# An antibody Fv against a thioredoxin family protein

A tryptophan, set in a loop just ahead of a cysteine pair, is the most distinctive residue of this site on a thioredoxin family protein from an Acholeplasmataceae bacterium. All structures here are predicted, and changes in binding come from computational scoring, not measurement.

Target: MVNMITYLNSLNYNKEVTLNKKRVILLFTASWCLACDEILPKYEQWAKRYSNKLEFKIVDMHKNKRIVKKYDVASSLTFLIIENKTVINRFAGMQTDETFDYFINRK

Starting Fv: VH: QVQLVQSGAEVKKPGSSVKVSCKVSGGTFRNYVINWVRQAPGQGLEWMGRIITIRGKTNYAQKFQGRVTITADESTSTAYMELSSLRSEDTAVYYCARKDLSSNDDIWGQGTMVTVSS VL: DIQMTQSPSSLSASVGDRVTITCQASQDIFIALNWYQHKPGKAPNLLISDARVLQTGVPSRFSGSGSGTHFTFTISSLQPEDIATYYCQHIGDKNSGTFGQGTKLEIK

Predicted complex (target, then binder):
């Protein structure tokens, strides 16, 4: 099965985010975040549903402290939408299909 | 509003067991962690363990490994903590606490006094 | 196991003072740390999660900072109602929730 989600690390960050011409969404996760276990199946569904609009990435916060610092992410379950090296949207917390659709389509 | 209501105070003999209940009422019961924390007289807070309601996974402090069992019954929205082989130093107030992932609220029960005396 | 060491064990300060409490973890926990306030006869009250995230309804005079192994909790201007014992707590992977030993704060 093709994996629609890329787990970011220091080796692939530039290729997958900085140099990426497509719009990218980053989900920040942590091992102490119980809600992250609930959101992951939804995030996989959204990755398939919206694959033509965004490339979906996951950032483990403990393993990627530099990325966390770069974007000043305060907590897990933070979503960033990035286009051309710029954060164009930021939202956090549990999402429904409706709220997620709203946020990814908002300017 | 979410409330955690614990079972009443107990007096136990050394060597016996105690099972404290923690009923969660109001709000959602999905995707939460129930922690058990105790405080002996004149002492600080001591974490005993937790249960993660998705999959029923438990984690125990090393000090209590082998003596503590934490369970949850989803049909009654009740968590339980059982401590066996009681000693006098187990005399304490026992708290359950839940983190609500939707509101990020940290909600505590009222505490259950357990006294271990011969 | 992660050990959490608070400093100082007790502290006496005047209303209006800036109060600082520190917490050190035995190994790198990044930002997986809570700060609790515990008043006699009440349940513990979560003030700060993820090292620096102030909880809803908590006064802005409370703050937290740090990452890795060294964390700081600050009350910018001490109020009479802030008399309590304060605890840091490691929020582990699914296997830890260890508290520091506590810092008892009193008003001079």
């Amino acid at each position: 099965m093709v994996n629609m989600i890329t787990y970011l690390n220091s080796l692939n960050y530039n290729k997958e985010v900085t140099l990426n011409k497509k719009r990218v969404i980053l989900l920040f996760t942590a091992s102490w975040c119980l809600a992250c276990d609930e959101i992951l199946p939804k995030y996989e569904q959204w990755a398939k549903r919206y694959s033509n609009k965004l490339e979906f990435k996951i950032v483990d916060m403990h393993k990627n402290k530099r990325i966390v610092k770069k974007y000043d992410v305060a907590s897990s379950l933070t979503f960033l939408i990035i286009e051309n090296k710029t954060v164009i949207n930021r939202f956090a917390g549990m999402q429904t299909d409706e709220t997620f659709d709203y946020f990814i389509n908002r300017k | 509003q979410v409330q955690l209501v614990q079972s009443g105070a107990e007096v136990k003999k050394p060597g016996s067991s105690v099972k404290v209940s923690c009923k969660v009422s109001g709000g959602t019961f999905r995707n939460y962690v129930i922690n058990w924390v105790r405080q002996a007289p004149g002492q600080g807070l001591e974490w005993m363990g937790r249960i993660i309601t998705i999959r029923g996974k438990t984690n125990y402090a090393q000090k209590f490994q082998g003596r503590v069992t934490i369970t949850a019954d989803e049909s009654t929205s009740t968590a339980y903590m059982e401590l066996s082989s009681l000693r006098s130093e187990d005399t304490a107030v026992y708290y359950c606490a839940r983190k609500d992932l939707s509101s990020n609220d940290d909600i505590w029960g009222q505490g259950t006094m357990v006294t271990v005396s011969s | 196991d992660i050990q959490m060491t608070q400093s100082p064990s007790s502290l006496s300060a005047s209303v209006g003072d800036r109060v600082t409490i520190t917490c050190q973890a035995s190994q790198d926990i990044f930002i997986a740390l809570n700060w609790y306030q515990h008043k006699p006869g009440k349940a513990p009250n979560l003030l700060i999660s993820d090292a620096r995230v102030l909880q809803t309804g908590v006064p802005s005079r409370f703050s937290g900072s740090g990452s890795g192994t060294h964390f700081t909790f600050t009350i910018s201007s001490l109020q009479p109602e802030d008399i309590a014992t304060y605890y840091c707590q490691h929020i582990g992977d699914k296997n830890s929730g260890t508290f520091g030993q506590g810092t008892k704060l009193e008003i001079k």

Numbering is sequential along each chain. Binder residues are marked VH or VL; unmarked residues belong to the target.

## The light chain around W32

Round 1 combines VL I31→V, A32→W and R52→K, and predicted binding deteriorates sharply. In the starting design, VL I31 and A32 rest against W32, while VL R52 forms a salt bridge with D72 and touches A74. The variant has no reliable pose, and the loss cannot be assigned to one substitution.

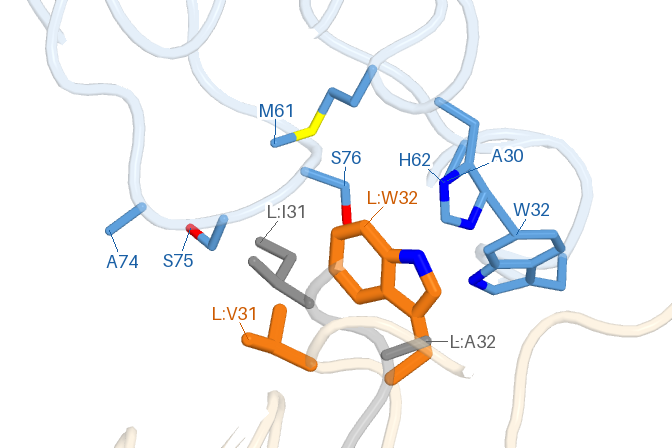
VL A32→W and I31→V near target W32, M61 and S75, with old side chains gray, new ones orange and target residues blue. Each close-up shows one of several predicted models, with close polar atoms joined by dashes; a bond that most other predictions lack is treated as absent in the text.

Round 2 makes VL A32→F alone, giving a much weaker predicted binder than the starting design. Again no dependable pose emerges. Alanine probably fits a tight space beside W32 that cannot hold an aromatic ring, which could also account for round 1.

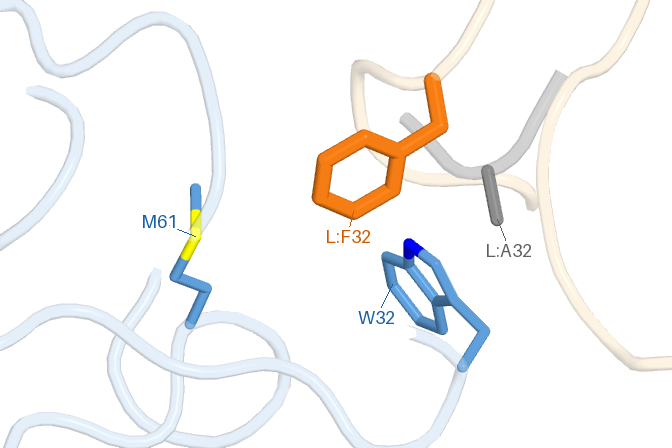
VL A32→F beside target W32 and M61.

## The CDR3 loops and their surroundings

Round 3 introduces VH S102→W with VL I91→P and D93→N, and the mutant should bind more avidly than the starting design. Where serine made no lasting contact, VH W102 lies against the M94, Q95 and T96 loop. VL P91 gives up steady contact with W32 in this model, and VL N93 stays against S31. The broad indole plausibly supplies the gain, though it is not tested alone here. All three substitutions carry forward.

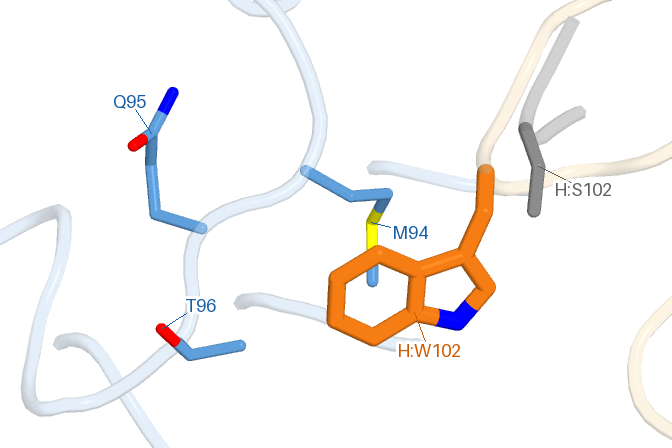
VH S102→W with target M94, Q95 and T96.

Round 4 brings together VH L101→N and VL D28→H, I31→V and G92→P. Modelled binding falls far below the best design so far, with no trustworthy pose. The original residues provide hydrophobic contact with L34 and A35 (VH L101), a salt bridge to K65 (VL D28) and contact with W32 (VL I31 and, marginally, G92). Any of these could matter.

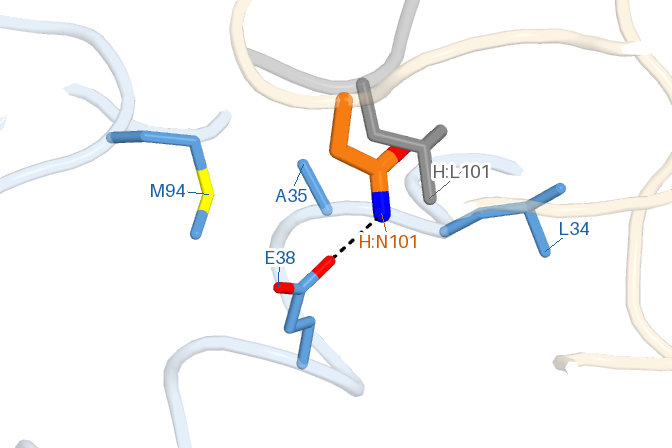
VH L101→N near target L34, A35, E38 and M94.

In round 5, VH I54→L with VL D28→W, R52→Y and K94→L yields a far weaker predicted binder. VH I54 only grazes E38, but the three VL residues form salt bridges with K65, D72 and D37, respectively. Removing these charges together may explain why the variant cannot be placed with confidence.

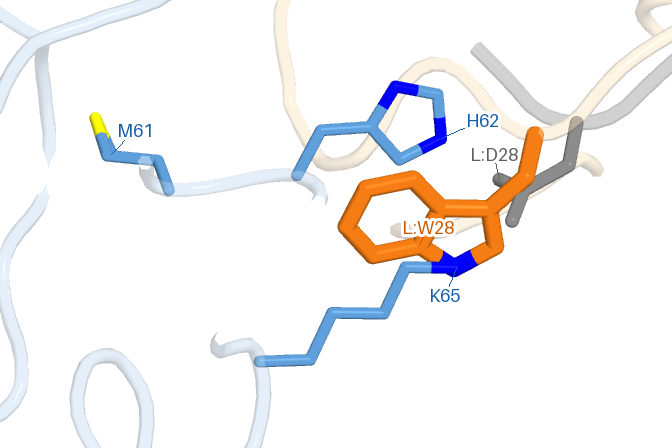
VL D28→W, laid onto the earlier design's pose, near target M61, H62 and K65.

The round 6 mutant, VH Y32→F, should bind much as the best design so far does. Neither ring holds a contact with the target, so the hydroxyl appears dispensable. Tyrosine is retained.

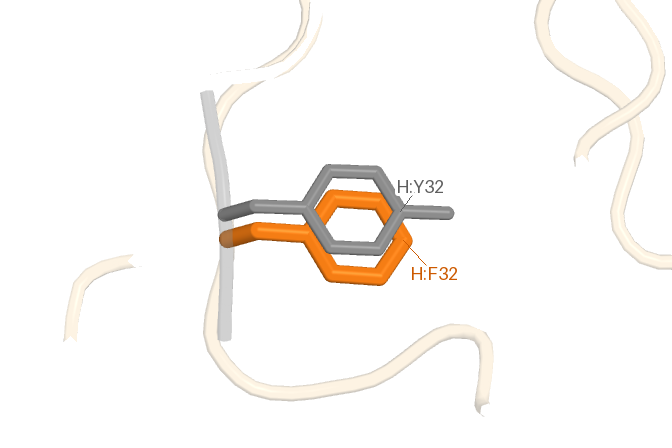
VH Y32→F, with no target residue close enough to draw.

After VH W102→D in round 7, predicted binding deteriorates greatly. Aspartate reaches M94 but not Q95 or T96, and VL R52 loses contact with A74. A short, charged side chain seems a poor replacement for a ring that covers the loop.

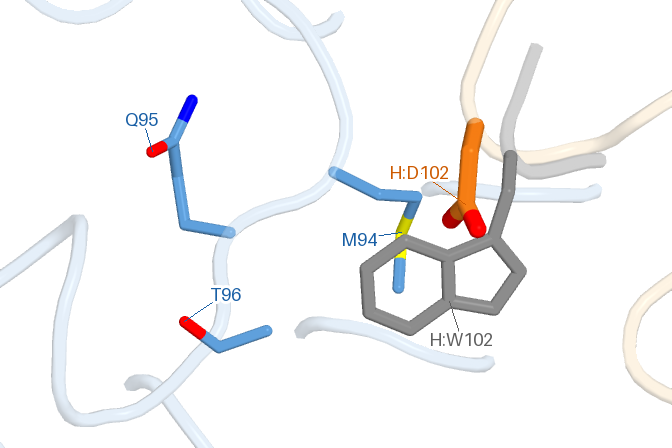
VH W102→D beside target M94, Q95 and T96.

Round 8 pairs VH R50→L and W102→D with VL A32→D and N93→P. The result is a much weaker predicted binder, without a credible pose. It repeats the costly aspartate of round 7 and puts a charge where VL A32 meets W32. It also alters VL N93, against S31, and VH R50, which brushes L34. The individual effects are unresolved.

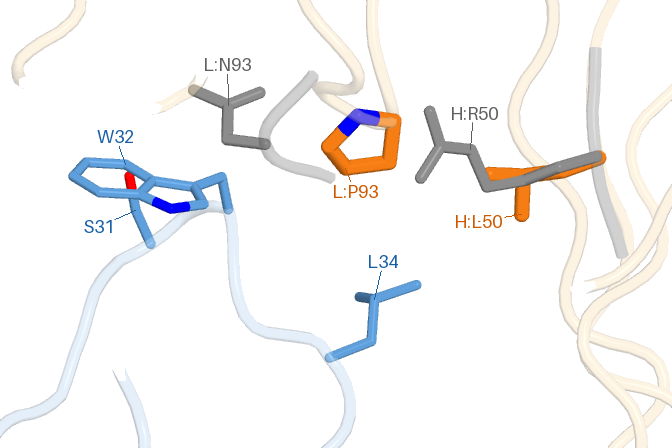
VL N93→P and VH R50→L, laid onto the earlier design's pose, near target S31, W32 and L34.

## The periphery and the central loops

Round 9 makes VH G56→D and K99→Y with VL Q55→H and G97→T, and this mutant should bind more avidly than the best design so far. None of these positions contacts the target steadily before or after, and VL F30 loses a contact with W32. The contacts therefore do not explain the gain. All four substitutions carry forward.

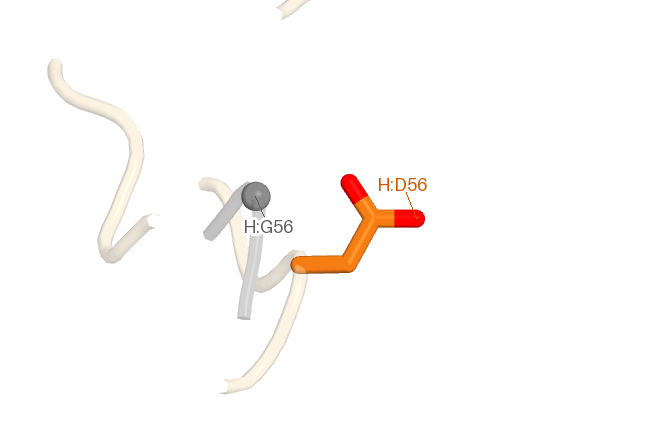
VH G56→D, with no target residue near enough to show.

With VH W102→Y and VL D28→S, I31→R and G92→D in round 10, computed binding deteriorates markedly. The pose shifts. VH Y102 still covers M94 through T96, but VL S28 trades the K65 salt bridge for a backbone hydrogen bond to W32, and VL R31 moves from W32 to A74. VL D92 hydrogen-bonds to the backbone of L34 and A35.

Other VL residues gain contact with W32, yet VL F30 leaves K65 and V68, and VH V33 leaves L34. The new contacts apparently do not compensate for the original ones.

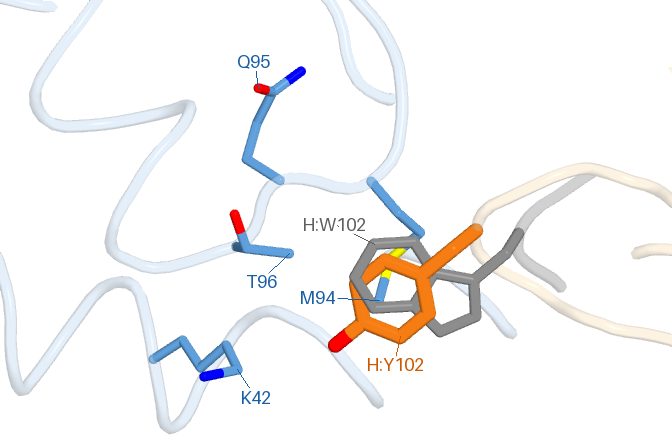
VH W102→Y with target M94, Q95, T96 and K42.

## CDR-H2 and CDR-L1 at the target's helices

Round 11 tests VH R55→N, producing a weaker predicted binder. Arginine forms a salt bridge with E38 and a hydrogen bond to the D37 backbone, whereas asparagine keeps neither. This acidic stretch of helix seems to suit a long, positive side chain.

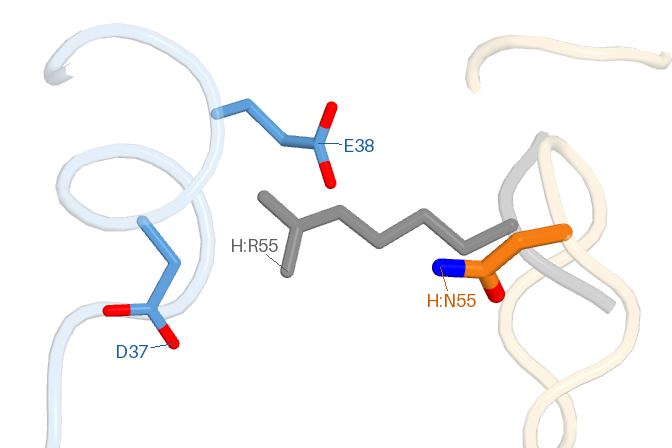
VH R55→N near target D37 and E38.

The VH T53→I mutant of round 12 should bind more tightly than the best design so far. Neither residue makes steady contact with the target, but nearby VH R55 now also packs against E38. Isoleucine may act indirectly by positioning the loop, and it carries forward.

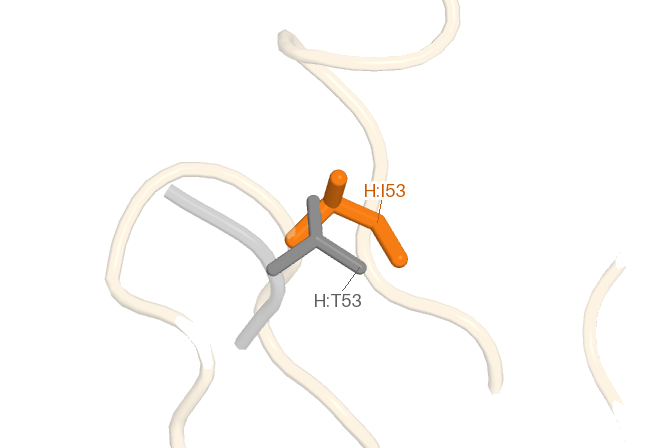
VH T53→I, with no target residue within drawing distance.

Round 13 combines VH I54→F and R55→K with VL D28→Y and P91→G, and predicted binding deteriorates steeply. VH F54 gains contact with D37 and E38, and VH I52 with L34, while VH K55 forms a salt bridge with D37 in place of E38. VL Y28 touches H62 but offers K65 a hydrogen bond instead of a salt bridge. VL G91 only skims W32, on which proline had come to rest, and VL F30 loses V68. Several of these losses may contribute.

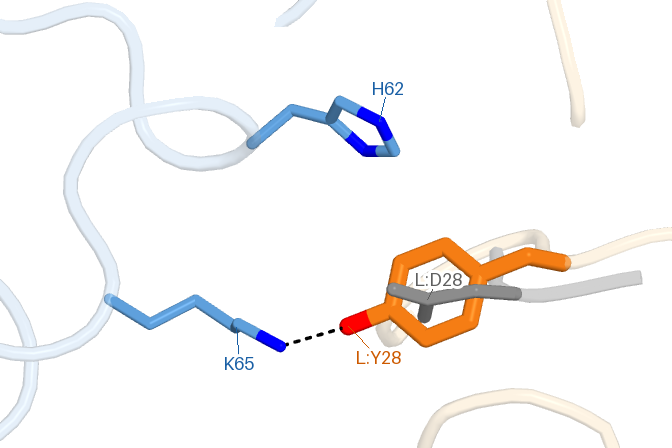
VL D28→Y beside target H62 and K65.

In round 14, VL L33→V leaves the binder neither stronger nor weaker in the prediction. Neither side chain engages the target steadily, and leucine stays.

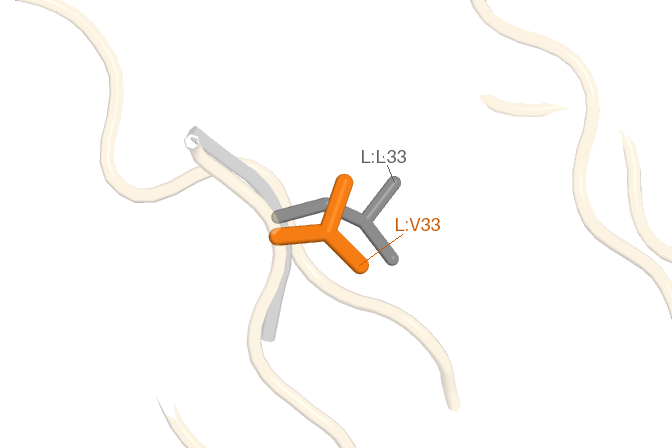
VL L33→V, with no target residue in range to draw.

The round 15 mutant, VL D28→H, should bind far less avidly than the best design so far. Histidine touches K65 without a salt bridge. VL I31 slides from W32 to A74 and S75, and VL D50 loses its W32 hydrogen bond and S75 contact, although VL H90 gains W32. The charge pair probably anchors the light chain, consistent with the losses in every round that replaces VL D28.

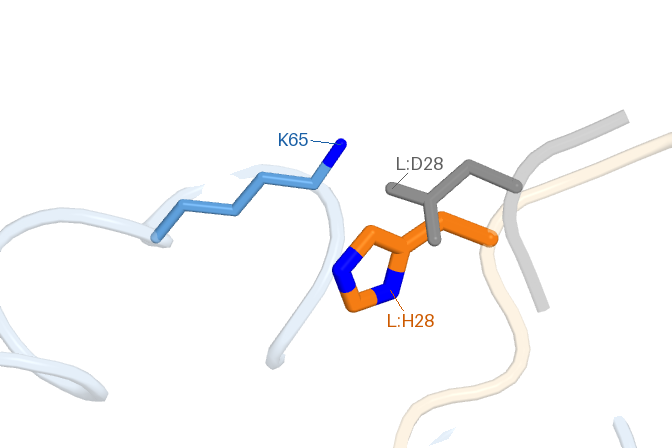
VL D28→H at target K65, with the old binder laid onto the new pose.

## The whole interface

The best design overall comes from round 12. It carries VH T53→I, G56→D, K99→Y and S102→W, with VL Q55→H, I91→P, D93→N and G97→T. Its modelled interface is confident, and its predicted binding is far better than at the start.

Final Fv: VH: QVQLVQSGAEVKKPGSSVKVSCKVSGGTFRNYVINWVRQAPGQGLEWMGRIIIIRDKTNYAQKFQGRVTITADESTSTAYMELSSLRSEDTAVYYCARYDLWSNDDIWGQGTMVTVSS VL: DIQMTQSPSSLSASVGDRVTITCQASQDIFIALNWYQHKPGKAPNLLISDARVLHTGVPSRFSGSGSGTHFTFTISSLQPEDIATYYCQHPGNKNSTTFGQGTKLEIK

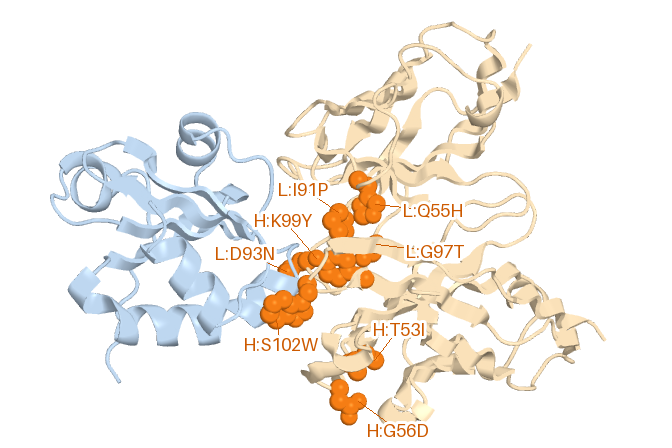
The final complex, with the target pale blue, the binder pale orange and side chains that differ from the start as orange spheres.

The predictions favor enclosing W32 with nonpolar VL F30, I31, P91 and a small A32, plus a hydrogen bond from VL D50. VL F30 also spans M61, H62, K65 and V68. Hydrophobic VH V33 and L101 cover L34, and a large aromatic at VH 102, tryptophan in the best design, covers M94 through T96.

Complementary charges surround this core. Single substitutions support aspartate at VL 28 for K65 and arginine at VH 55 for E38. The pairs of VL R52 with D72 and VL K94 with D37 persist but are never tested alone. The models argue against bulk at VL 32, aspartate at VH 102 and trading salt bridges for neutral contacts.